Side chain swaps in a nanobody against a Bacillales helix-turn-helix protein

The target is a helix-turn-helix domain-containing protein from Bacillales: MKKNKNLLDMTASLLKEGSPDLRESLEGLSPVYAKIIFARRIQCGYTQEQLASKAKTGLKTISRAEGGFDNLSTATYDKIFNALNLSIKDIAEAMIQLQANNDELAATSR

The starting binder is a nanobody: DVQLVESGGGLVQAGGSLRLSCAASGFTFSNYAMYWGRQAPGKGREWVSFISGAGSRTAYASSVKGRFTISRDNAKNTLYLQMNNLKPEDTALYYCAKLGIGGLGFIDSWGQGTQVTVSS

Predicted structure:
């Protein structure tokens, strides 16, 4: 896999989204969930406010989830993941993708 | 099996227009953001345009903004790229690409591409 750019960061910038630091260590579940939630929200085309509404939670909660804070309950994450149409299998696949070196939004040759 | 099949390429004079299509199958199309990319002869792959799963948000590389329009029809599982005011530097193999479910910019699959050639 050849990678020269972080496509998610570029896409988020062009959509005028503040990107969480996706280059931080992926140590622990809170930072991992933060990156999954942010990237999936961008894929779905939701603003943070729209995601908060769909997840039946507050804007601050979405902001904290995307910021990698470790003070959110499992029930809160369940609401967010459900609003993003992410199954447990989908979340597992996203975690694997995150742990692979140089796999952020890189185009690959066939 | 995920399949992405591009069509609509061809030879066109500078200033002309083309509409590319990408037929998608083997996955729930509306769940995934899609990209158009291109590769000119002797160059690396270049990102062209992004569209969110529902189609509500789009983005464009600066080189094509204002000339190209990405769209999708989720009922027909089809992605489009309307290309207007084409220039010789737009000559490339154009391919559509599917983002992975986690939405982290991992390109999961892409098609074989459709050739666009713009003559002066």
């Amino acid at each position: 896999m050849k990678k020269n750019k972080n496509l998610l960061d570029m896409t988020a910038s062009l959509l005028k989204e503040g990107s969480p630091d996706l280059r931080e260590s992926l140590e622990g579940l809170s930072p991992v969930y933060a990156k999954i939630i942010f990237a999936r929200r961008i894929q779905c085309g939701y603003t943070q406010e729209q995601l908060a509404s769909k997840a039946k939670t507050g804007l601050k909660t979405i902001s904290r989830a995307e910021g990698g804070f470790d003070n959110l309950s499992t029930a809160t994450y369940d609401k967010i993941f459900n609003a993003l149409n992410l199954s447990i299998k989908d979340i597992a696949e996203a975690m694997i993708q995150l742990q692979a070196n140089n796999d952020e939004l890189a185009a690959t040759s066939r | 099996d995920v399949q992405l099949v591009e069509s609509g390429g061809g030879l066109v004079q500078a200033g002309g227009s083309l509409r590319l299509s990408c037929a998608a199958s083997g996955f729930t199309f509306s769940n995934y953001a899609m990209y158009w990319g291109r590769q000119a002869p002797g160059k690396g792959r270049e990102w062209v345009s992004f569209i969110s799963g529902a189609g509500s948000r789009t983005a464009y590389a600066s080189s094509v903004k204002g000339r190209f329009t990405i769209s999708r029809d989720n009922a027909k599982n089809t992605l489009y790229l309307q290309m207007n005011n084409l220039k010789p530097e737009d000559t490339a193999l154009y391919y559509c690409a599917k983002l992975g479910i986690g939405g982290l910019g991992f390109i999961d699959s892409w098609g074989q591409g459709t050739q666009v050639t713009v003559s002066s």

The site is mostly helical. With each chain numbered sequentially, binder Tyr35, Trp47 and Phe50 cover a largely hydrophobic stretch from target Leu7 to Leu15, while all three binding loops (CDR1, CDR2 and CDR3) meet at target Gln43. All structures and outcomes here are computed predictions, not measurements. Each candidate is built on and compared with the template, meaning the best design so far.

What do Ala33Leu in CDR1 and Ser56Lys in CDR2 do? Predicted affinity falls sharply, and no reliable pose emerges. Binder Ala33 rests against target Gln43 and hydrogen bonds to it through the backbone, whereas binder Ser56 only grazes the target. Leucine may be too bulky, though neither swap is isolated.

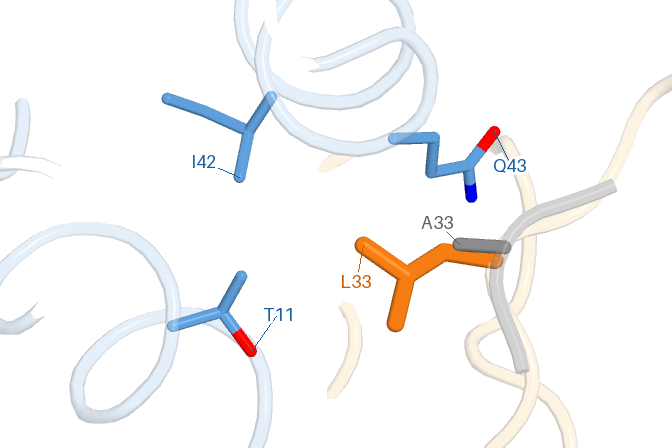
Ala33Leu near target Thr11, Ile42 and Gln43, with the old side chain gray, the new one orange and target residues blue. Here and below, any dashes link polar atoms that lie close in one sampled model; a bond that most other predictions lack is treated as absent in the text.

How do Leu99Lys and Gly103Ser fare in CDR3? They are predicted to be very damaging, leaving the binder's placement uncertain. The leucine lies against target Gln43, which the glycine also brushes, so a buried charge or a less flexible loop could be responsible.

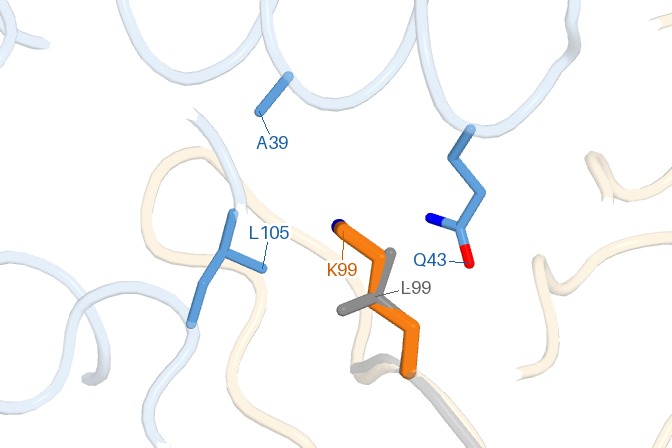
Leu99Lys laid onto the earlier pose, near target Ala39 and Gln43.

What follows from Leu104Ile with Ile107His in CDR3? The modelled interface deteriorates badly, without a dependable pose. Binder Leu104 contacts target Lys35, Ala39 and Leu98, and binder Ile107 meets target Leu7. Altered branching or a more polar ring might upset this packing.

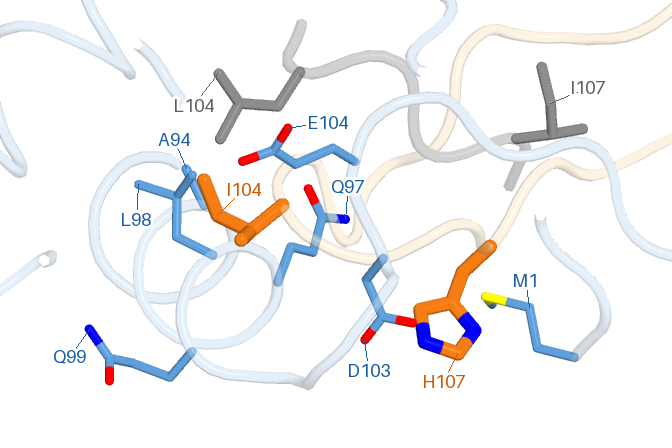
Leu104Ile and Ile107His laid onto the earlier pose, near target Gln97 and Leu98.

What if Gly53Arg in CDR2 accompanies Gly105Ser in CDR3? Predicted affinity falls steeply, and the binder cannot be placed reliably. Binder Gly53 hydrogen bonds to target Gln43, backbone to backbone, and binder Gly105 skims target Leu7 and Leu8. Either spot may lack room for a side chain.

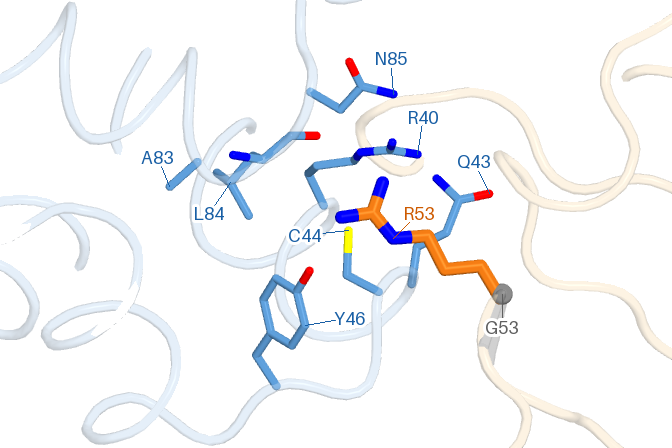
Gly53Arg laid onto the earlier pose, near target Arg40, Gln43 and Cys44.

What about Leu104Tyr? The modelled interface improves, and this becomes the template. Leucine contacts target Lys35, Ala39 and Leu98; tyrosine keeps Lys35 and Leu98 and trades Ala39 for Leu22. Its longer, aromatic side chain plausibly spans this surface better.

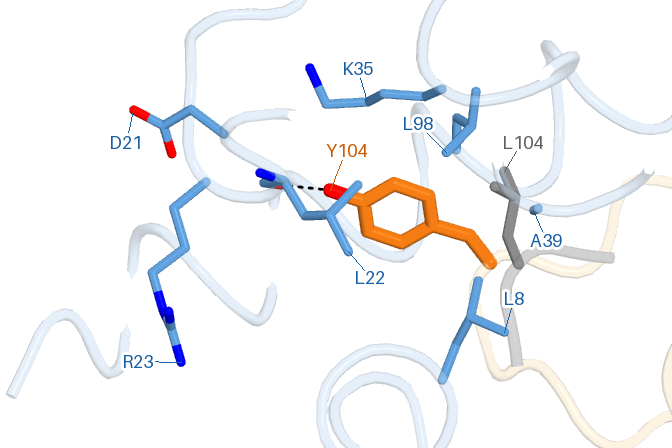
Leu104Tyr near target Leu22, Lys35, Ala39 and Leu98.

How does Tyr32Asn in CDR1 combine with Gly53Gln? The pair is predicted to be severely damaging, and the pose is unresolved. Binder Tyr32 hardly reaches target Gln43, so disturbing the glycine's backbone bond to that residue seems the likelier, though unproven, cause.

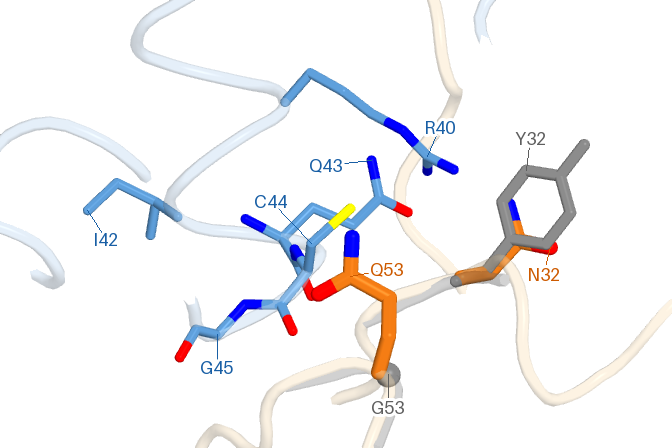
Gly53Gln and Tyr32Asn laid onto the earlier pose, near target Arg40 and Gln43.

What comes of Gly102Phe and Tyr104Leu in CDR3? Predicted affinity falls a long way, with no trustworthy pose. Leucine undoes the previous gain, while phenylalanine may crowd a spot where glycine just brushes target Ala39, Ala94 and Gln97.

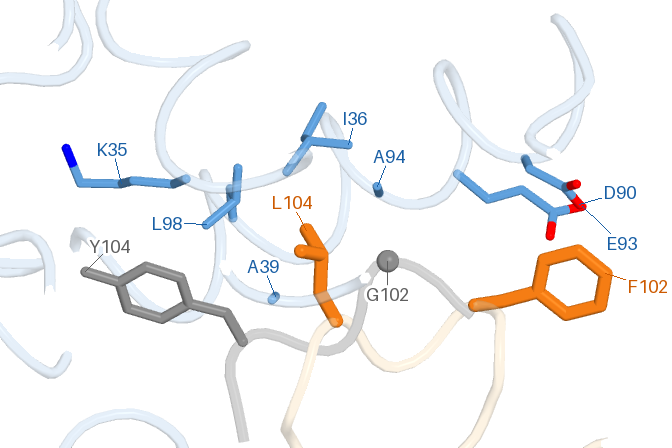
Tyr104Leu and Gly102Phe near target Lys35, Ala39 and Ala94.

And Gly100Ser with Gly105Gln in the same loop? The modelled interface deteriorates greatly, and its geometry becomes uncertain. The backbone of binder Gly100 hydrogen bonds to target Gln43. Replacing both glycines may deny the loop the shape this requires.

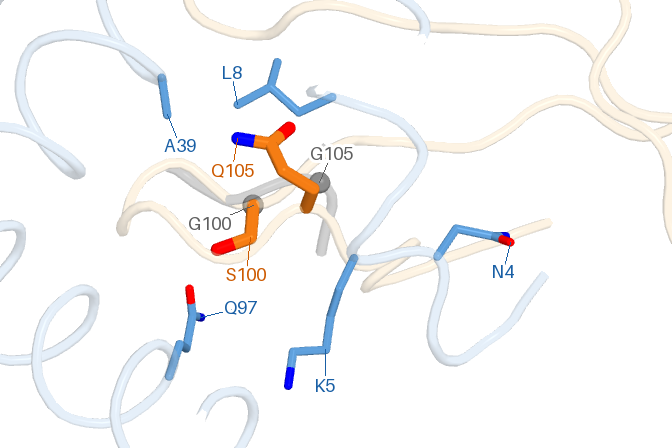
Gly105Gln and Gly100Ser laid onto the earlier pose, near target Leu8, Ala39 and Gln97.

What does Gly105Ala do alone? Predicted affinity falls. Like glycine, alanine only skims target Leu7 and Leu8, adding faint contacts such as target Asn6, while binder Ile101 loses its backbone hydrogen bond to target Gln43. Even a methyl group appears to disturb the loop.

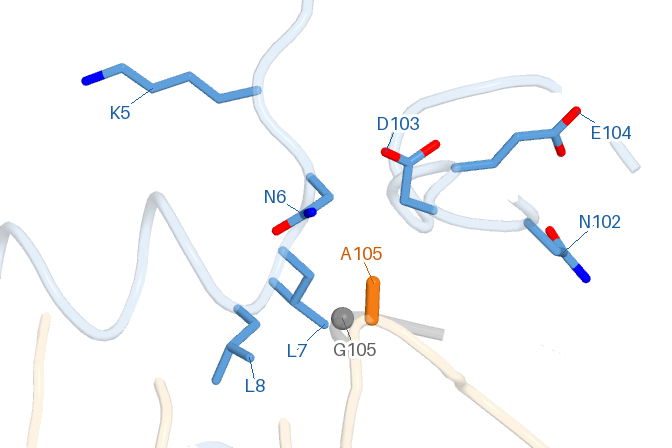
Gly105Ala near target Asn6, Leu7 and Leu8.

How does Arg57Gln in CDR2 compare? It is predicted to be highly damaging, yielding no credible pose. Arginine forms a salt bridge with target Glu17 and hydrogen bonds to the backbone of target Leu15. Shorter, neutral glutamine cannot supply that bridge, which seems to outweigh any repulsion from nearby target Arg41.

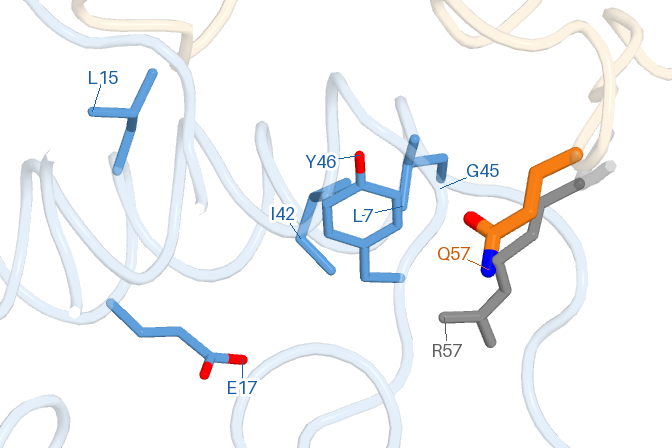
Arg57Gln near target Leu15, Glu17 and Gly45.

What happens with Ala54Asn in CDR2 plus Leu99Met? Predicted affinity rises, and both swaps enter the template. Alanine has no steady contact, but asparagine hydrogen bonds to the backbone of target Cys44 and rests on target Gly45. Methionine, like leucine, lies against target Gln43. Binder Ile101 gains contact with target Arg40 but loses its bond to Gln43. Neither swap can be credited alone.

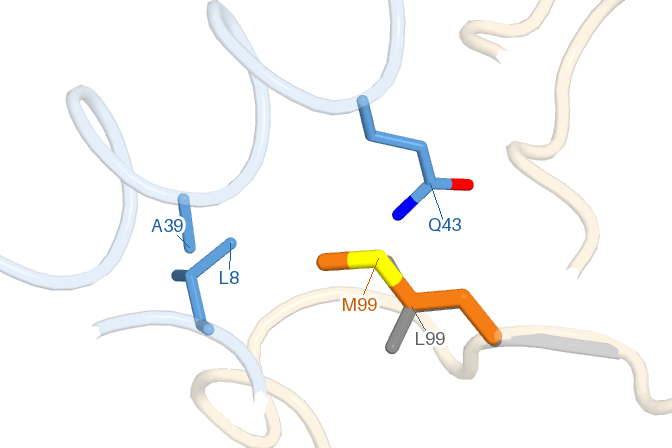
Leu99Met near target Leu8, Ala39 and Gln43.

What is the effect of Phe106Pro in CDR3? The modelled interface deteriorates sharply, leaving the pose in doubt. Phenylalanine lies against target Gln97 and Asn101. Proline removes that aromatic ring, but also restricts the backbone and lacks an amide hydrogen, which may distort the loop.

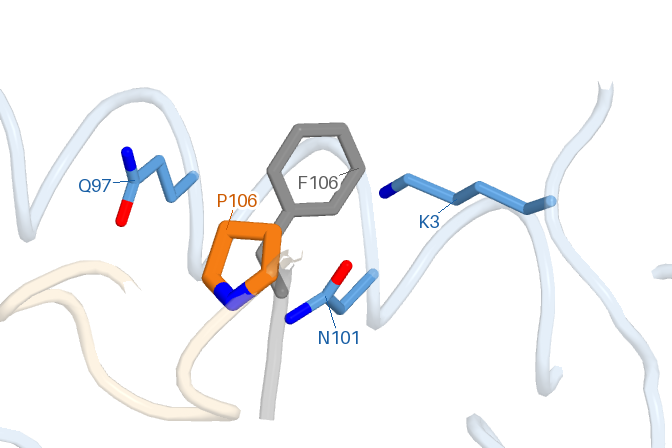
Phe106Pro near target Gln97 and Asn101.

Where do Asn54Leu and Arg57Met lead? Predicted affinity falls heavily. Leucine touches target Tyr46, and methionine touches target Ile42 and Gly45, but the bond to target Cys44 and the bridge to target Glu17 vanish. Hydrophobic contact seems a poor substitute at this polar edge.

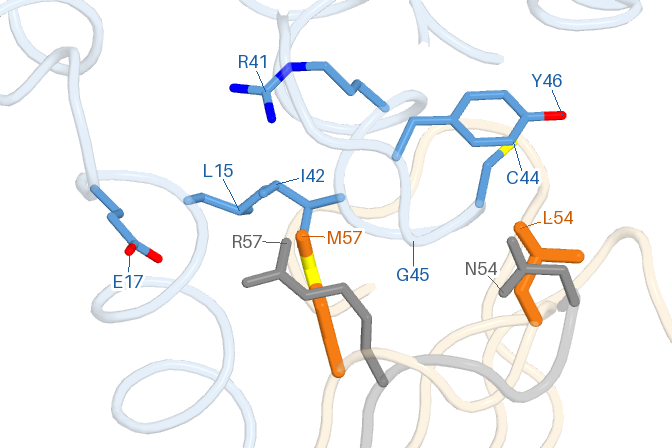
Arg57Met and Asn54Leu near target Glu17, Cys44 and Tyr46.

How do Tyr32Arg and Tyr35Phe fare in CDR1? Together they are predicted to be very damaging. Binder position 32 still only grazes target Gln43. Phenylalanine keeps contact with target Leu7 but lacks the hydroxyl that bonds to target Thr11, and binder Tyr104 loses its bond to target Asp9. These losses may contribute.

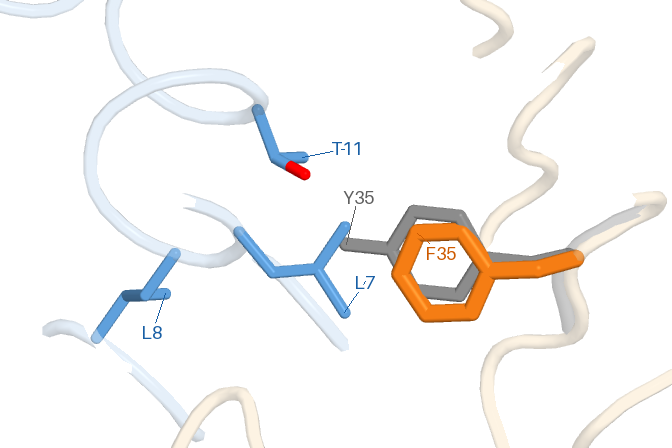
Tyr35Phe near target Leu7, Leu8 and Thr11.

What about Gly53Gln with Phe106Ser? The modelled interface deteriorates severely, and no pose is convincing. Serine removes the ring lying on target Gln97 and Asn101, while glutamine may obstruct the backbone approach to target Gln43. This candidate cannot separate the two.

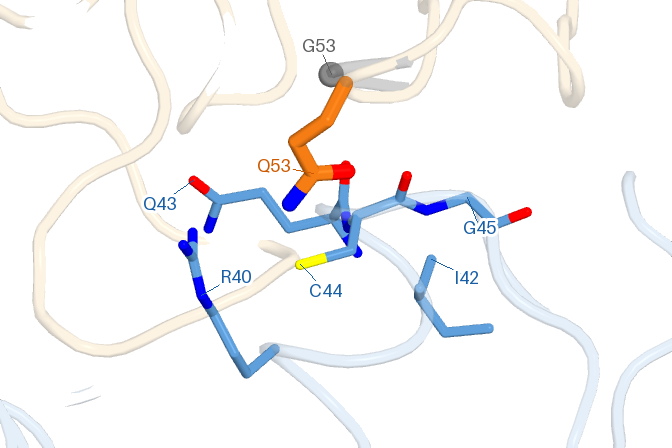
Gly53Gln laid onto the earlier pose, near target Ile42, Gln43 and Cys44.

What do Tyr104Ile and Gly105Ile bring? Predicted affinity falls steeply. In this template, binder Tyr104 hydrogen bonds to target Asp9 and, through its backbone, to target Asn6. Both isoleucines instead contact target Thr11, among other residues. The pose shifts, breaking the bonds from binder Ala33 and Tyr35 to target Gln43 and Thr11, which suggests that the new packing displaces the binder.

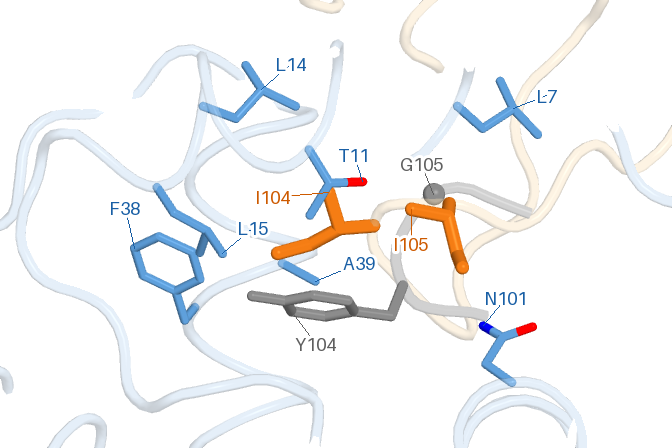
Tyr104Ile and Gly105Ile near target Leu7, Thr11, Phe38 and Ala39.

How does the candidate with Arg57His and Tyr104Leu do? Its modelled interface deteriorates greatly. Histidine finds no steady partner, and leucine meets target Thr11, Ala39 and Ile42 without tyrosine's hydrogen bonds. Losing polar anchors in both loops probably explains this.

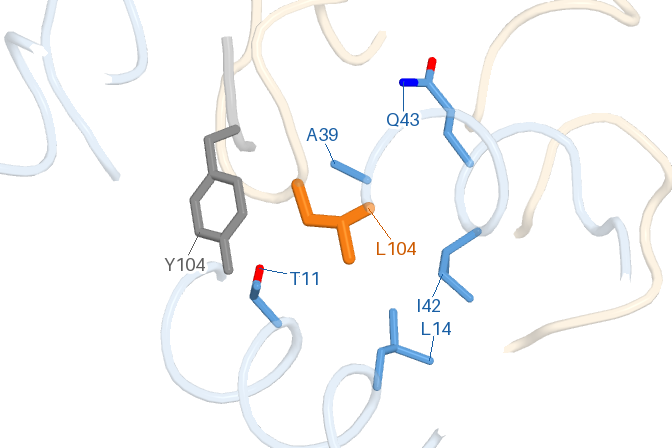
Tyr104Leu near target Thr11, Ala39 and Ile42, with the old binder laid onto the new pose.

And Arg57Tyr with Tyr104Leu? This pair is predicted to be strongly damaging too. Binder Tyr57 hydrogen bonds to the backbones of target Tyr46 and Thr47, and leucine contacts target Leu8, Thr11, Phe38 and Ala39. These apparently cannot replace the links to target Glu17 and Asp9.

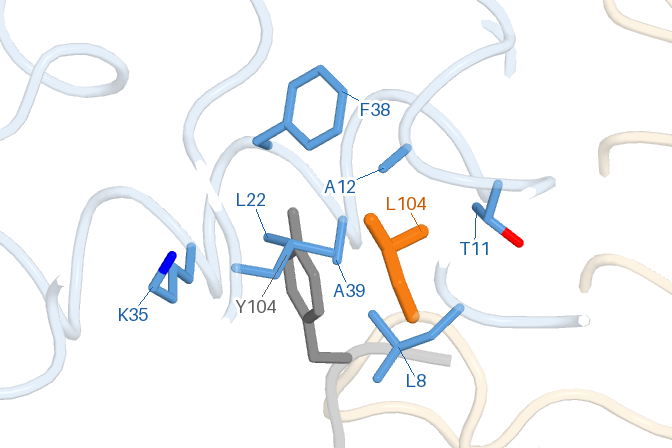
Tyr104Leu near target Leu8, Thr11, Phe38 and Ala39.

What results from Ser56Tyr with Phe106Gly? Predicted affinity rises, and both swaps join the template. Neither new residue has a steady contact, so serine's bond to the backbone of target Gly45 and phenylalanine's packing are lost. However, binder Asn54 now bonds to that backbone, and binder Ile101 regains its bond to target Gln43. The benefit may be indirect, and neither swap is isolated.

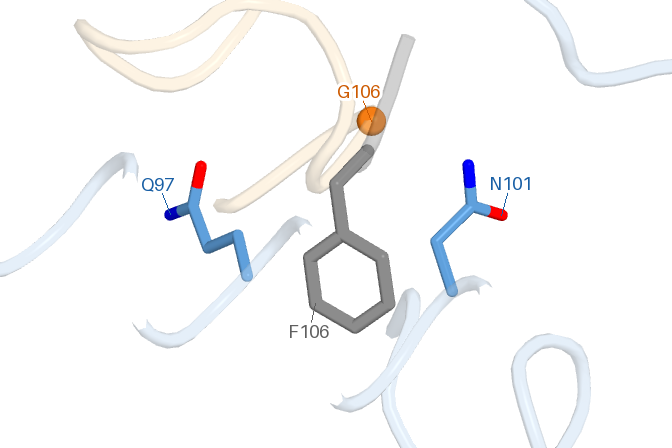
Phe106Gly near target Gln97 and Asn101.

The best design carries Ala54Asn, Ser56Tyr, Leu99Met, Leu104Tyr and Phe106Gly, and its predicted affinity is far above that of the start: DVQLVESGGGLVQAGGSLRLSCAASGFTFSNYAMYWGRQAPGKGREWVSFISGNGYRTAYASSVKGRFTISRDNAKNTLYLQMNNLKPEDTALYYCAKMGIGGYGGIDSWGQGTQVTVSS

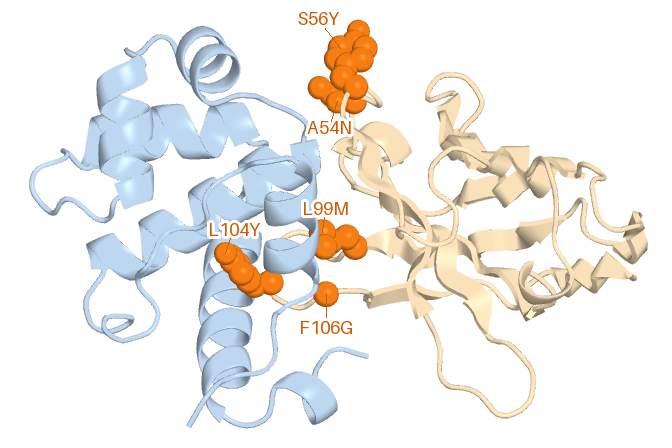
The final complex, with the target pale blue, the binder pale orange and side chains that differ from the start as orange spheres.

The predictions favor a binder that surrounds target Gln43 with backbone hydrogen bonds from positions 33, 53, 100 and 101, and covers the helix from target Leu7 to Leu15 with aromatic side chains at 35, 47 and 50. Single swaps support binder Arg57, opposite target Glu17, and binder Tyr104, which combines broad packing with a bond to target Asp9. Paired swaps suggest, less firmly, a small residue at binder position 33, tyrosine at 35, asparagine at 54 and methionine at 99.

The predictions also favor keeping the binder's glycines at 53 and in CDR3, most clearly at 105. They argue against proline at 106, against removing the charge at 57, and against trading polar anchors for hydrophobic contact alone.